The target is bacterial ribonuclease H.

Target sequence: MKVELFTDGACKGNPGPGGWGALLKYGENEKELWGGENNTTNNRMELMAAIEGLKALTRPCQVVLTTDSKYVKQGINQWLAGWKKNGWKTASKQPVKNKDLWQALDKECSRHEVEWHWVKGHAGHDGNERADQLANRGAAEAVK

Starting binder, the first baseline: LPHGFRFRPPEASPEAEEFALLTLSEREAEEALRRARERARPGTQASRELIAMLERVLRRLRQ

Modelled complex:
């Protein structure tokens, strides 16, 4: 079963109130997911969207994950393998930023077969525009 | 699935039924488990298998 997942994060400030959004699709079937945190960053919300979108799948799937996050894509494509080898440290021996979320994302990517699809931010891609709206909803609910 | 048990209305496609199971939230899985325990005939293999599956889904979602 091949599922589409669209993710986005939003944050007012760095740090500040933020939200994450995820849209799962399979044919005409859809599931909307969102959440928020009162004191977070955009990069953390981008990671949360991917984590929560994958966690919502109750069994292993083939997943086409679409994101406009350069941070997430670079972590997946360039940084993650090295971090797993060196105990999650930067070149300066400091803990990797957002290590908690990177470890959670790596766990979910081990459960599924994930094909990453990077797009330019909000360049007319309907799924990511919907994920952005969900992220903003999550951020708004977090300040209540 | 046990006699008459569905995640979606009966007119929903098999694809929609599969997707509902695949994307059960914690709340939805809890409700489905409650329904399975109330509607499934006690002691049937299908009922036990559904209940066990929903319990496994809930354990994973609560991690």
């Amino acid at each position: 079963m091949k599922v589409e997942l669209f993710t986005d994060g939003a944050c007012k400030g760095n740090p500040g109130p933020g939200g994450w959004g995820a849209l799962l699709k399979y044919g005409e079937n859809e599931k909307e997911l969102w959440g928020g945190e009162n004191n977070t960053t955009n990069n953390r919300m981008e990671l949360m969207a991917a984590i929560e979108g994958l966690k919502a799948l109750t069994r292993p799937c083939q997943v086409v994950l679409t994101t406009d996050s350069k941070y997430v894509k670079q972590g997946i494509n360039q940084w993650l393998a090295g971090w797993k080898k060196n105990g999650w440290k930067t070149a300066s021996k400091q803990p990797v930023k957002n290590k908690d979320l990177w470890q959670a994302l790596d766990k979910e990517c081990s459960r599924h077969e994930v094909e990453w699809h990077w797009v330019k931010g909000h360049a007319g891609h309907d799924g990511n525009e919907r994920a952005d709206q969900l992220a903003n909803r999550g951020a708004a609910e977090a300040v209540k | 699935l046990p006699h008459g048990f569905r995640f979606r209305p009966p007119e929903a496609s098999p694809e929609a039924e599969e997707f509902a199971l695949l994307t059960l939230s914690e709340r939805e899985a809890e409700e489905a488990l409650r329904r399975a325990r109330e509607r499934a005939r006690p002691g049937t293999q299908a009922s036990r298998e559904l209940i066990a599956m929903l319990e496994r889904v809930l354990r994973r979602l609560r991690q």

Every structure and effect on binding described here is a computed prediction, plausible but not measured.

## Mutant 1: F19H and R60Y

Binder F19, in helix 1, lies against target M1, L24, Y26 and N29 through K31. Binder R60, in helix 3, hydrogen-bonds to the backbone of target K55 and L57 and touches the like-charged R111. What happens with F19H and R60Y together?

Result: The mutant is a far poorer predicted binder, and the baseline stays. It cannot be placed reliably on the target. A smaller, more polar ring at position 19 may be costly, but either substitution could be responsible.

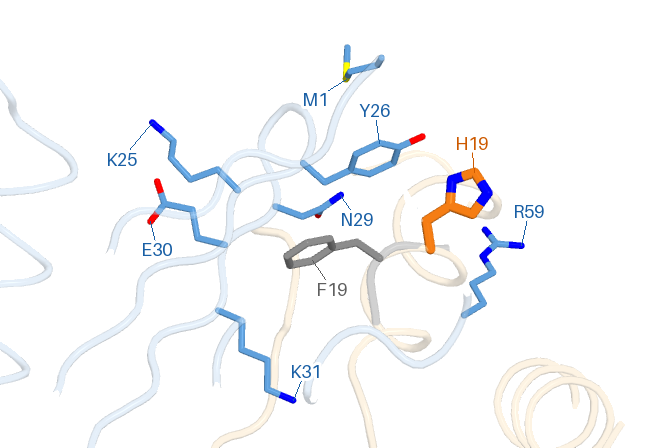
F19H near target M1, Y26 and K31, with the old side chain gray, the new one orange and target residues blue. Each close-up shows one of several predicted models, with close polar atoms joined by dashes; only those that persist from model to model count as bonds in the text.

## Mutant 2: F19Y

The ring of binder F19 touches target M1, L24, Y26 and N29 through K31. How does adding a hydroxyl with F19Y affect the design?

Result: F19Y is predicted to improve binding and joins the baseline. Y19 hydrogen-bonds to the backbone of target L24 and K25 while keeping much of the packing. The binder shifts: its G4 pairs with the backbone of target W34 and its F5 meets target K31, while helix 3 loses some contacts. Both the hydroxyl's bonds and the repositioning may contribute.

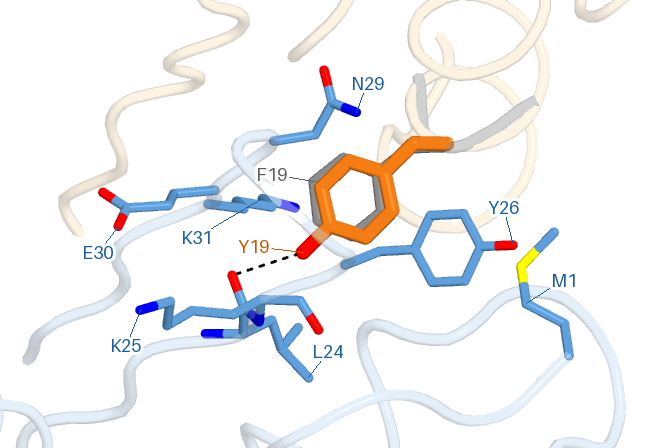
F19Y beside target L24, K25, Y26 and N29.

## Mutant 3: R6W

In the binder's strand, R6 makes a backbone hydrogen bond and a salt bridge with target E32, rests on W34 and sits near the positive R137. What does R6W do?

Result: It is inferior by the score and is dropped. W6 keeps the backbone bond and the contact with target W34. Losing the salt bridge probably outweighs any relief from charge repulsion.

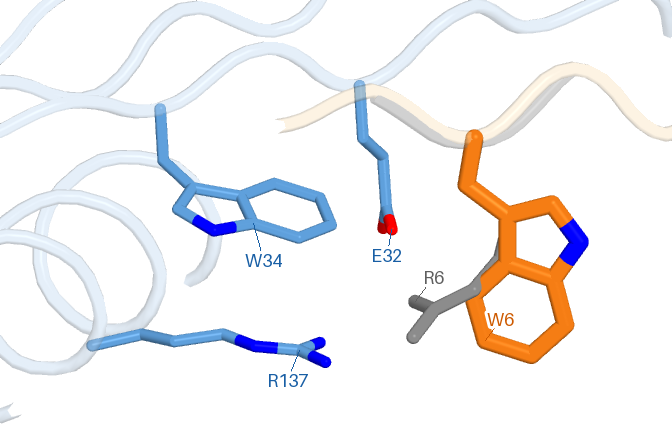
R6W with target E32, W34 and R137.

## Mutant 4: E15Q

Binder E15, in helix 1, touches target Y26 and hydrogen-bonds to N29. What follows when E15Q removes its charge?

Result: Predicted binding is about the same, so E15 stays. Q15 still touches target Y26 but lacks the bond to N29, suggesting that neither the charge nor that bond is essential.

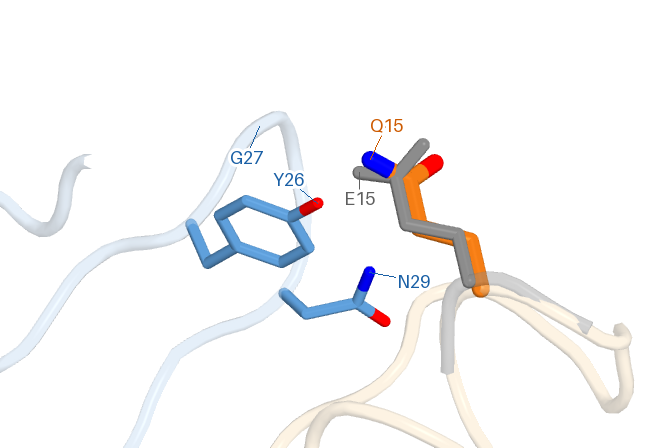
E15Q near target Y26, G27 and N29.

## Mutant 5: E15Y

Binder E15 again starts in contact with target Y26 and N29. How does an aromatic replacement, E15Y, fare?

Result: This is a poorer predicted binder, and it is not kept. Y15 lies against target Y26 without bonding to N29, which binder S13 now engages. Glutamine loses the same bond at no evident cost, so the contacts do not explain the decline.

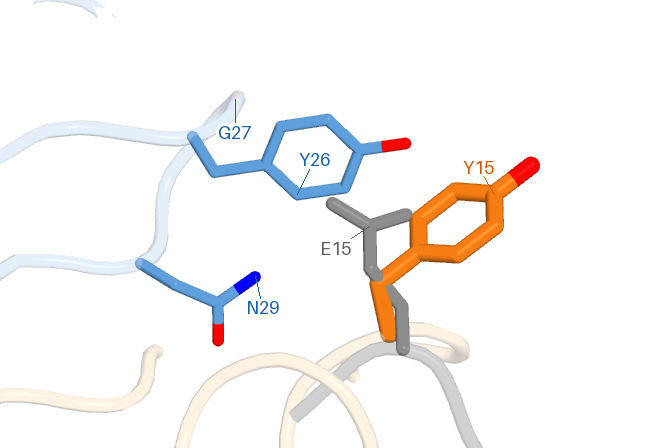
E15Y beside target Y26, G27 and N29.

## Mutant 6: Y19M

Binder Y19 covers target L24 through Y26, N29 and E30, and hydrogen-bonds to the backbone of L24 and K25. What is the effect of Y19M?

Result: Y19M is predicted to impair binding greatly, so tyrosine remains. Methionine reaches the same residues without the hydrogen bonds. The binder shifts, losing the contacts of its G4 and F5 with target W34 and K31. A large, rigid ring may seat the binder better than a flexible chain does.

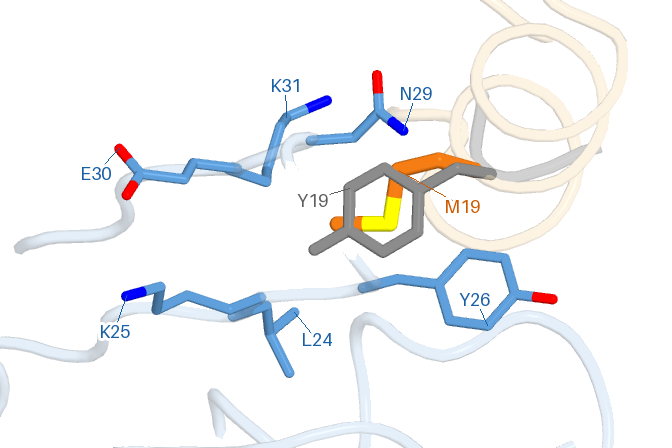
Y19M among target L24, K25, Y26, N29 and E30.

## Mutant 7: F5L and P10K

Binder F5, in the strand, leans on target K31, and binder P10, in the following loop, touches target E28 and N29. What comes of combining F5L and P10K?

Result: By the score the pair is far inferior, and neither is kept. L5 still meets target K31, but K10 only grazes target E28 despite their opposite charges. Binder L24 also leaves target K31. Looser packing may outweigh new contacts near the binder's N-terminus, though the two effects cannot be separated.

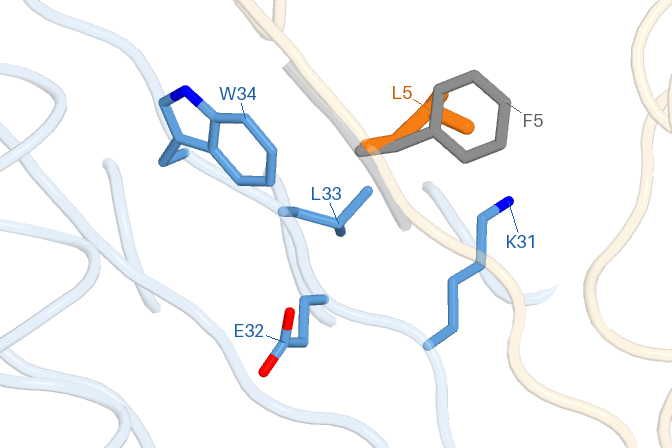
F5L alongside target K31 through W34.

## Mutant 8: P10A

Binder P10 rests against target E28 and N29. What happens with P10A alone?

Result: The mutant is a better predicted binder and becomes the baseline, alongside F19Y. A10 still touches target E28 and adds a backbone hydrogen bond to N29. Unlike proline, alanine has a backbone NH and no constraining ring, either of which may allow this bond.

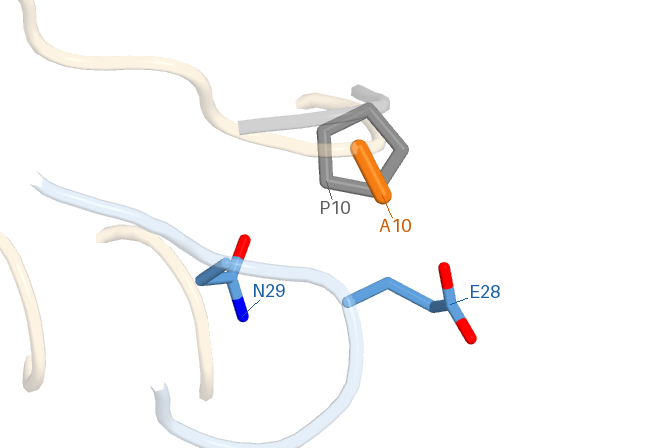
P10A next to target E28 and N29.

## Mutant 9: Y19F and T23V

Binder Y19 hydrogen-bonds to the backbone of target L24 and K25. One helical turn away, binder T23 touches target K31 and makes a backbone hydrogen bond with it. What if Y19F and T23V remove both hydroxyls?

Result: The combination is superior by the score, and both substitutions join A10 in the baseline. F19 loses the hydrogen bonds but reaches target K31. V23 keeps threonine's contacts and adds target L24, while binder E18 loses its salt bridge to target R59. A more continuous nonpolar patch may explain the gain. Since tyrosine beats phenylalanine in mutant 2, the surrounding residues may matter, but neither substitution is isolated here.

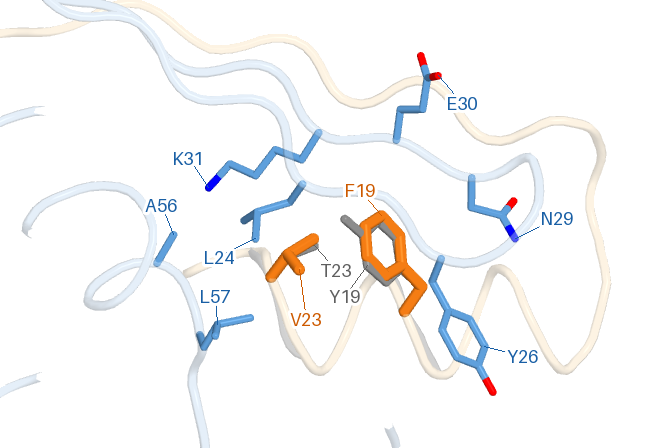
Y19F and T23V with target L24, Y26, N29 and K31.

## Mutant 10: E15Y

In this baseline, binder E15 still touches target Y26 and hydrogen-bonds to N29. What does E15Y do here?

Result: The two designs are about level by the score, so E15 stays. As in mutant 5, Y15 meets target Y26 and binder S13 bonds to target N29. The different outcome suggests that tyrosine's cost depends on the rest of the binder.

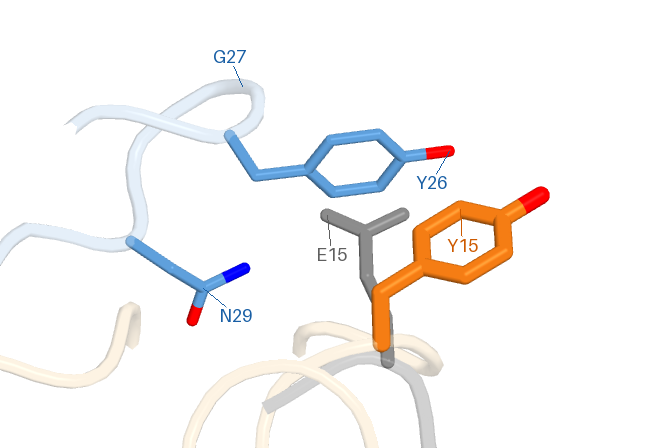
E15Y near target Y26, G27 and N29.

## Mutant 11: A16T

Binder A16, in helix 1, only brushes target N29. How does the larger, polar side chain of A16T fare?

Result: Predicted binding hardly changes, and alanine is retained. T16 touches and hydrogen-bonds to target N29, but binder E15 loses its own bond there and F19 loses some packing. The gains and losses may cancel.

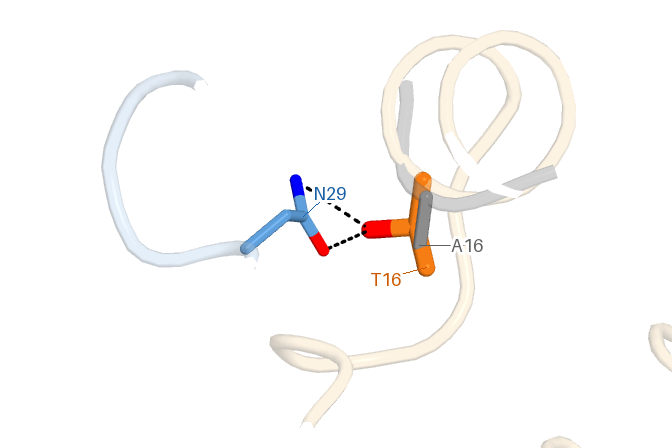
A16T beside target N29.

## Mutant 12: L22H

Binder L22, in helix 1, nestles among target M1, L57, R59 and C61, with backbone hydrogen bonds to T58. What follows from L22H?

Result: It is a comparable predicted binder, and leucine stays. H22 loses target L57 but keeps the other contacts. The position may be tolerant because its bonds to target T58 rely on the backbone.

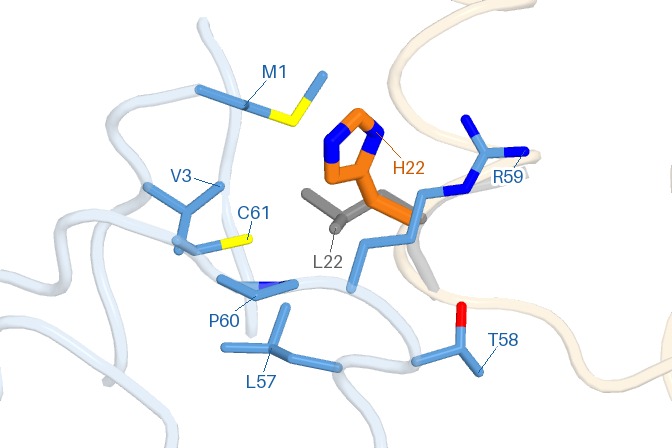
L22H among target M1, L57, T58, R59 and C61.

## Mutant 13: H3V

Binder H3, in the N-terminal loop, lies against target W20. What is the effect of H3V?

Result: No clear change in binding is predicted, and the baseline stands. V3 also touches target W20, so this contact apparently needs no ring.

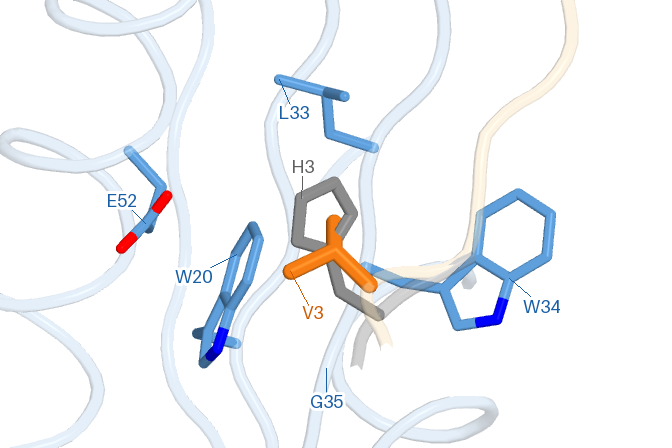
H3V near target W20, W34 and G35.

## Mutant 14: G4I and L24K

Binder G4, in the strand, pairs with the backbone of target W34. Binder L24, in the loop after helix 1, touches target K31. How do G4I and L24K fare together?

Result: They are predicted to impair binding severely and are discarded. I4 touches target W34 without the backbone bond, and binder R6 loses its backbone bond to target E32. Binder K24 leaves target K31 and scarcely reaches T58. Isoleucine may crowd the strand pairing, and lysine may be repelled by target K31, but neither is tested alone.

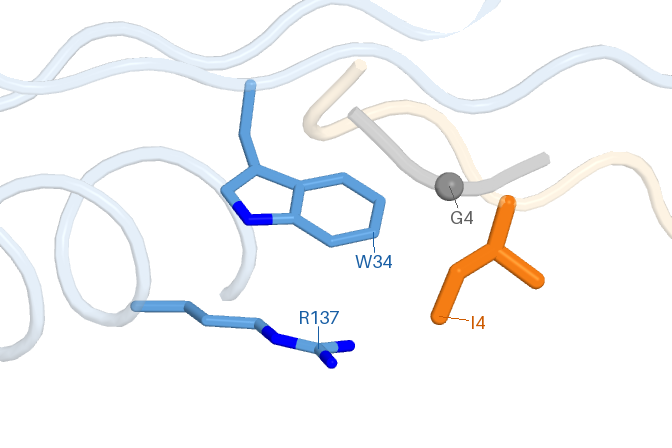
G4I near target W34 and R137, with the old binder overlaid on the new pose.

## Mutant 15: L1Y and A16Q

Binder L1 and A16 make only glancing contact with target G36 and N29, respectively. What do L1Y and A16Q do?

Result: The mutant is inferior by the score and is set aside. Y1 meets target G36 and E37 and hydrogen-bonds to N38. Q16 hardly engages target N29, and binder E15 loses its bond there. That loss is tolerated elsewhere, so the contacts leave the decline unexplained.

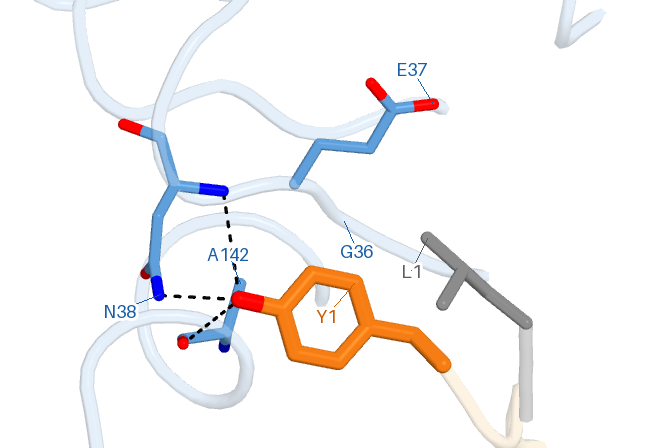
L1Y beside target G36, E37 and N38.

## Mutant 16: F19P

Binder F19 spans target L24 through Y26 and N29 through K31. What happens with F19P?

Result: A much poorer predicted binder emerges, so F19 stays. P19 reaches only target Y26 and N29, and binder E15 and V23 also lose contacts. Proline probably covers too little surface and distorts helix 1.

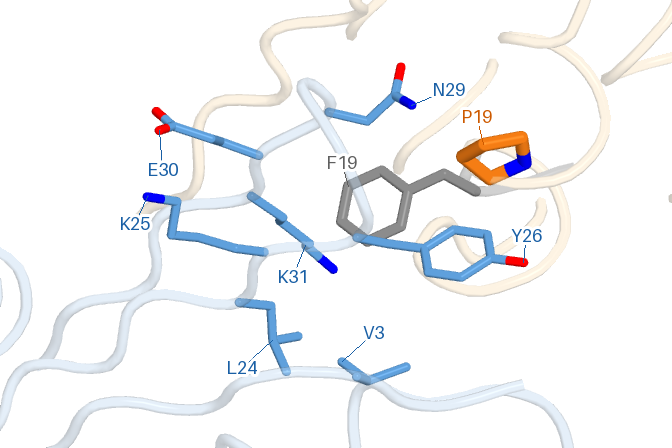
F19P among target L24, Y26, N29 and K31.

## What this target wants

The best design overall is mutant 9, carrying P10A and T23V relative to the start, with F19 restored. It is a far better predicted binder than the starting design, and its interface is modelled with confidence.

Final sequence: LPHGFRFRPAEASPEAEEFALLVLSEREAEEALRRARERARPGTQASRELIAMLERVLRRLRQ

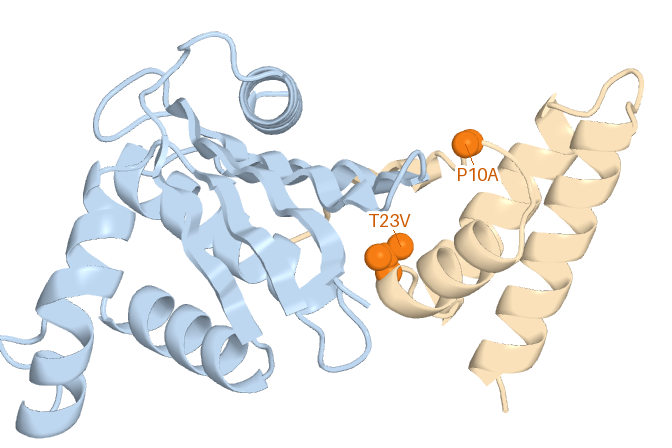
The final complex, with the target pale blue, the binder pale orange and the side chains changed by P10A and T23V as orange spheres.

The predictions favor a binder strand whose G4, R6 and R8 pair with the backbone of target W34, E32 and E30, with both arginines forming salt bridges to E32. Alanine at binder position 10 extends the backbone bonding to target N29.

In helix 1, they favor phenylalanine or tyrosine at position 19, against target L24 through Y26, N29 and E30. In the best design, F19 is accompanied by nonpolar V23 against target L24 and K31, while binder position 22 bonds through its backbone to target T58. H3V, E15Q, A16T and L22H are each tolerated without clear benefit.

The predictions argue against methionine or proline at binder position 19, tryptophan at 6 and, in one background, tyrosine at 15. The pairs F19H with R60Y, F5L with P10K, G4I with L24K, and L1Y with A16Q are also disfavored, although no single member can be blamed.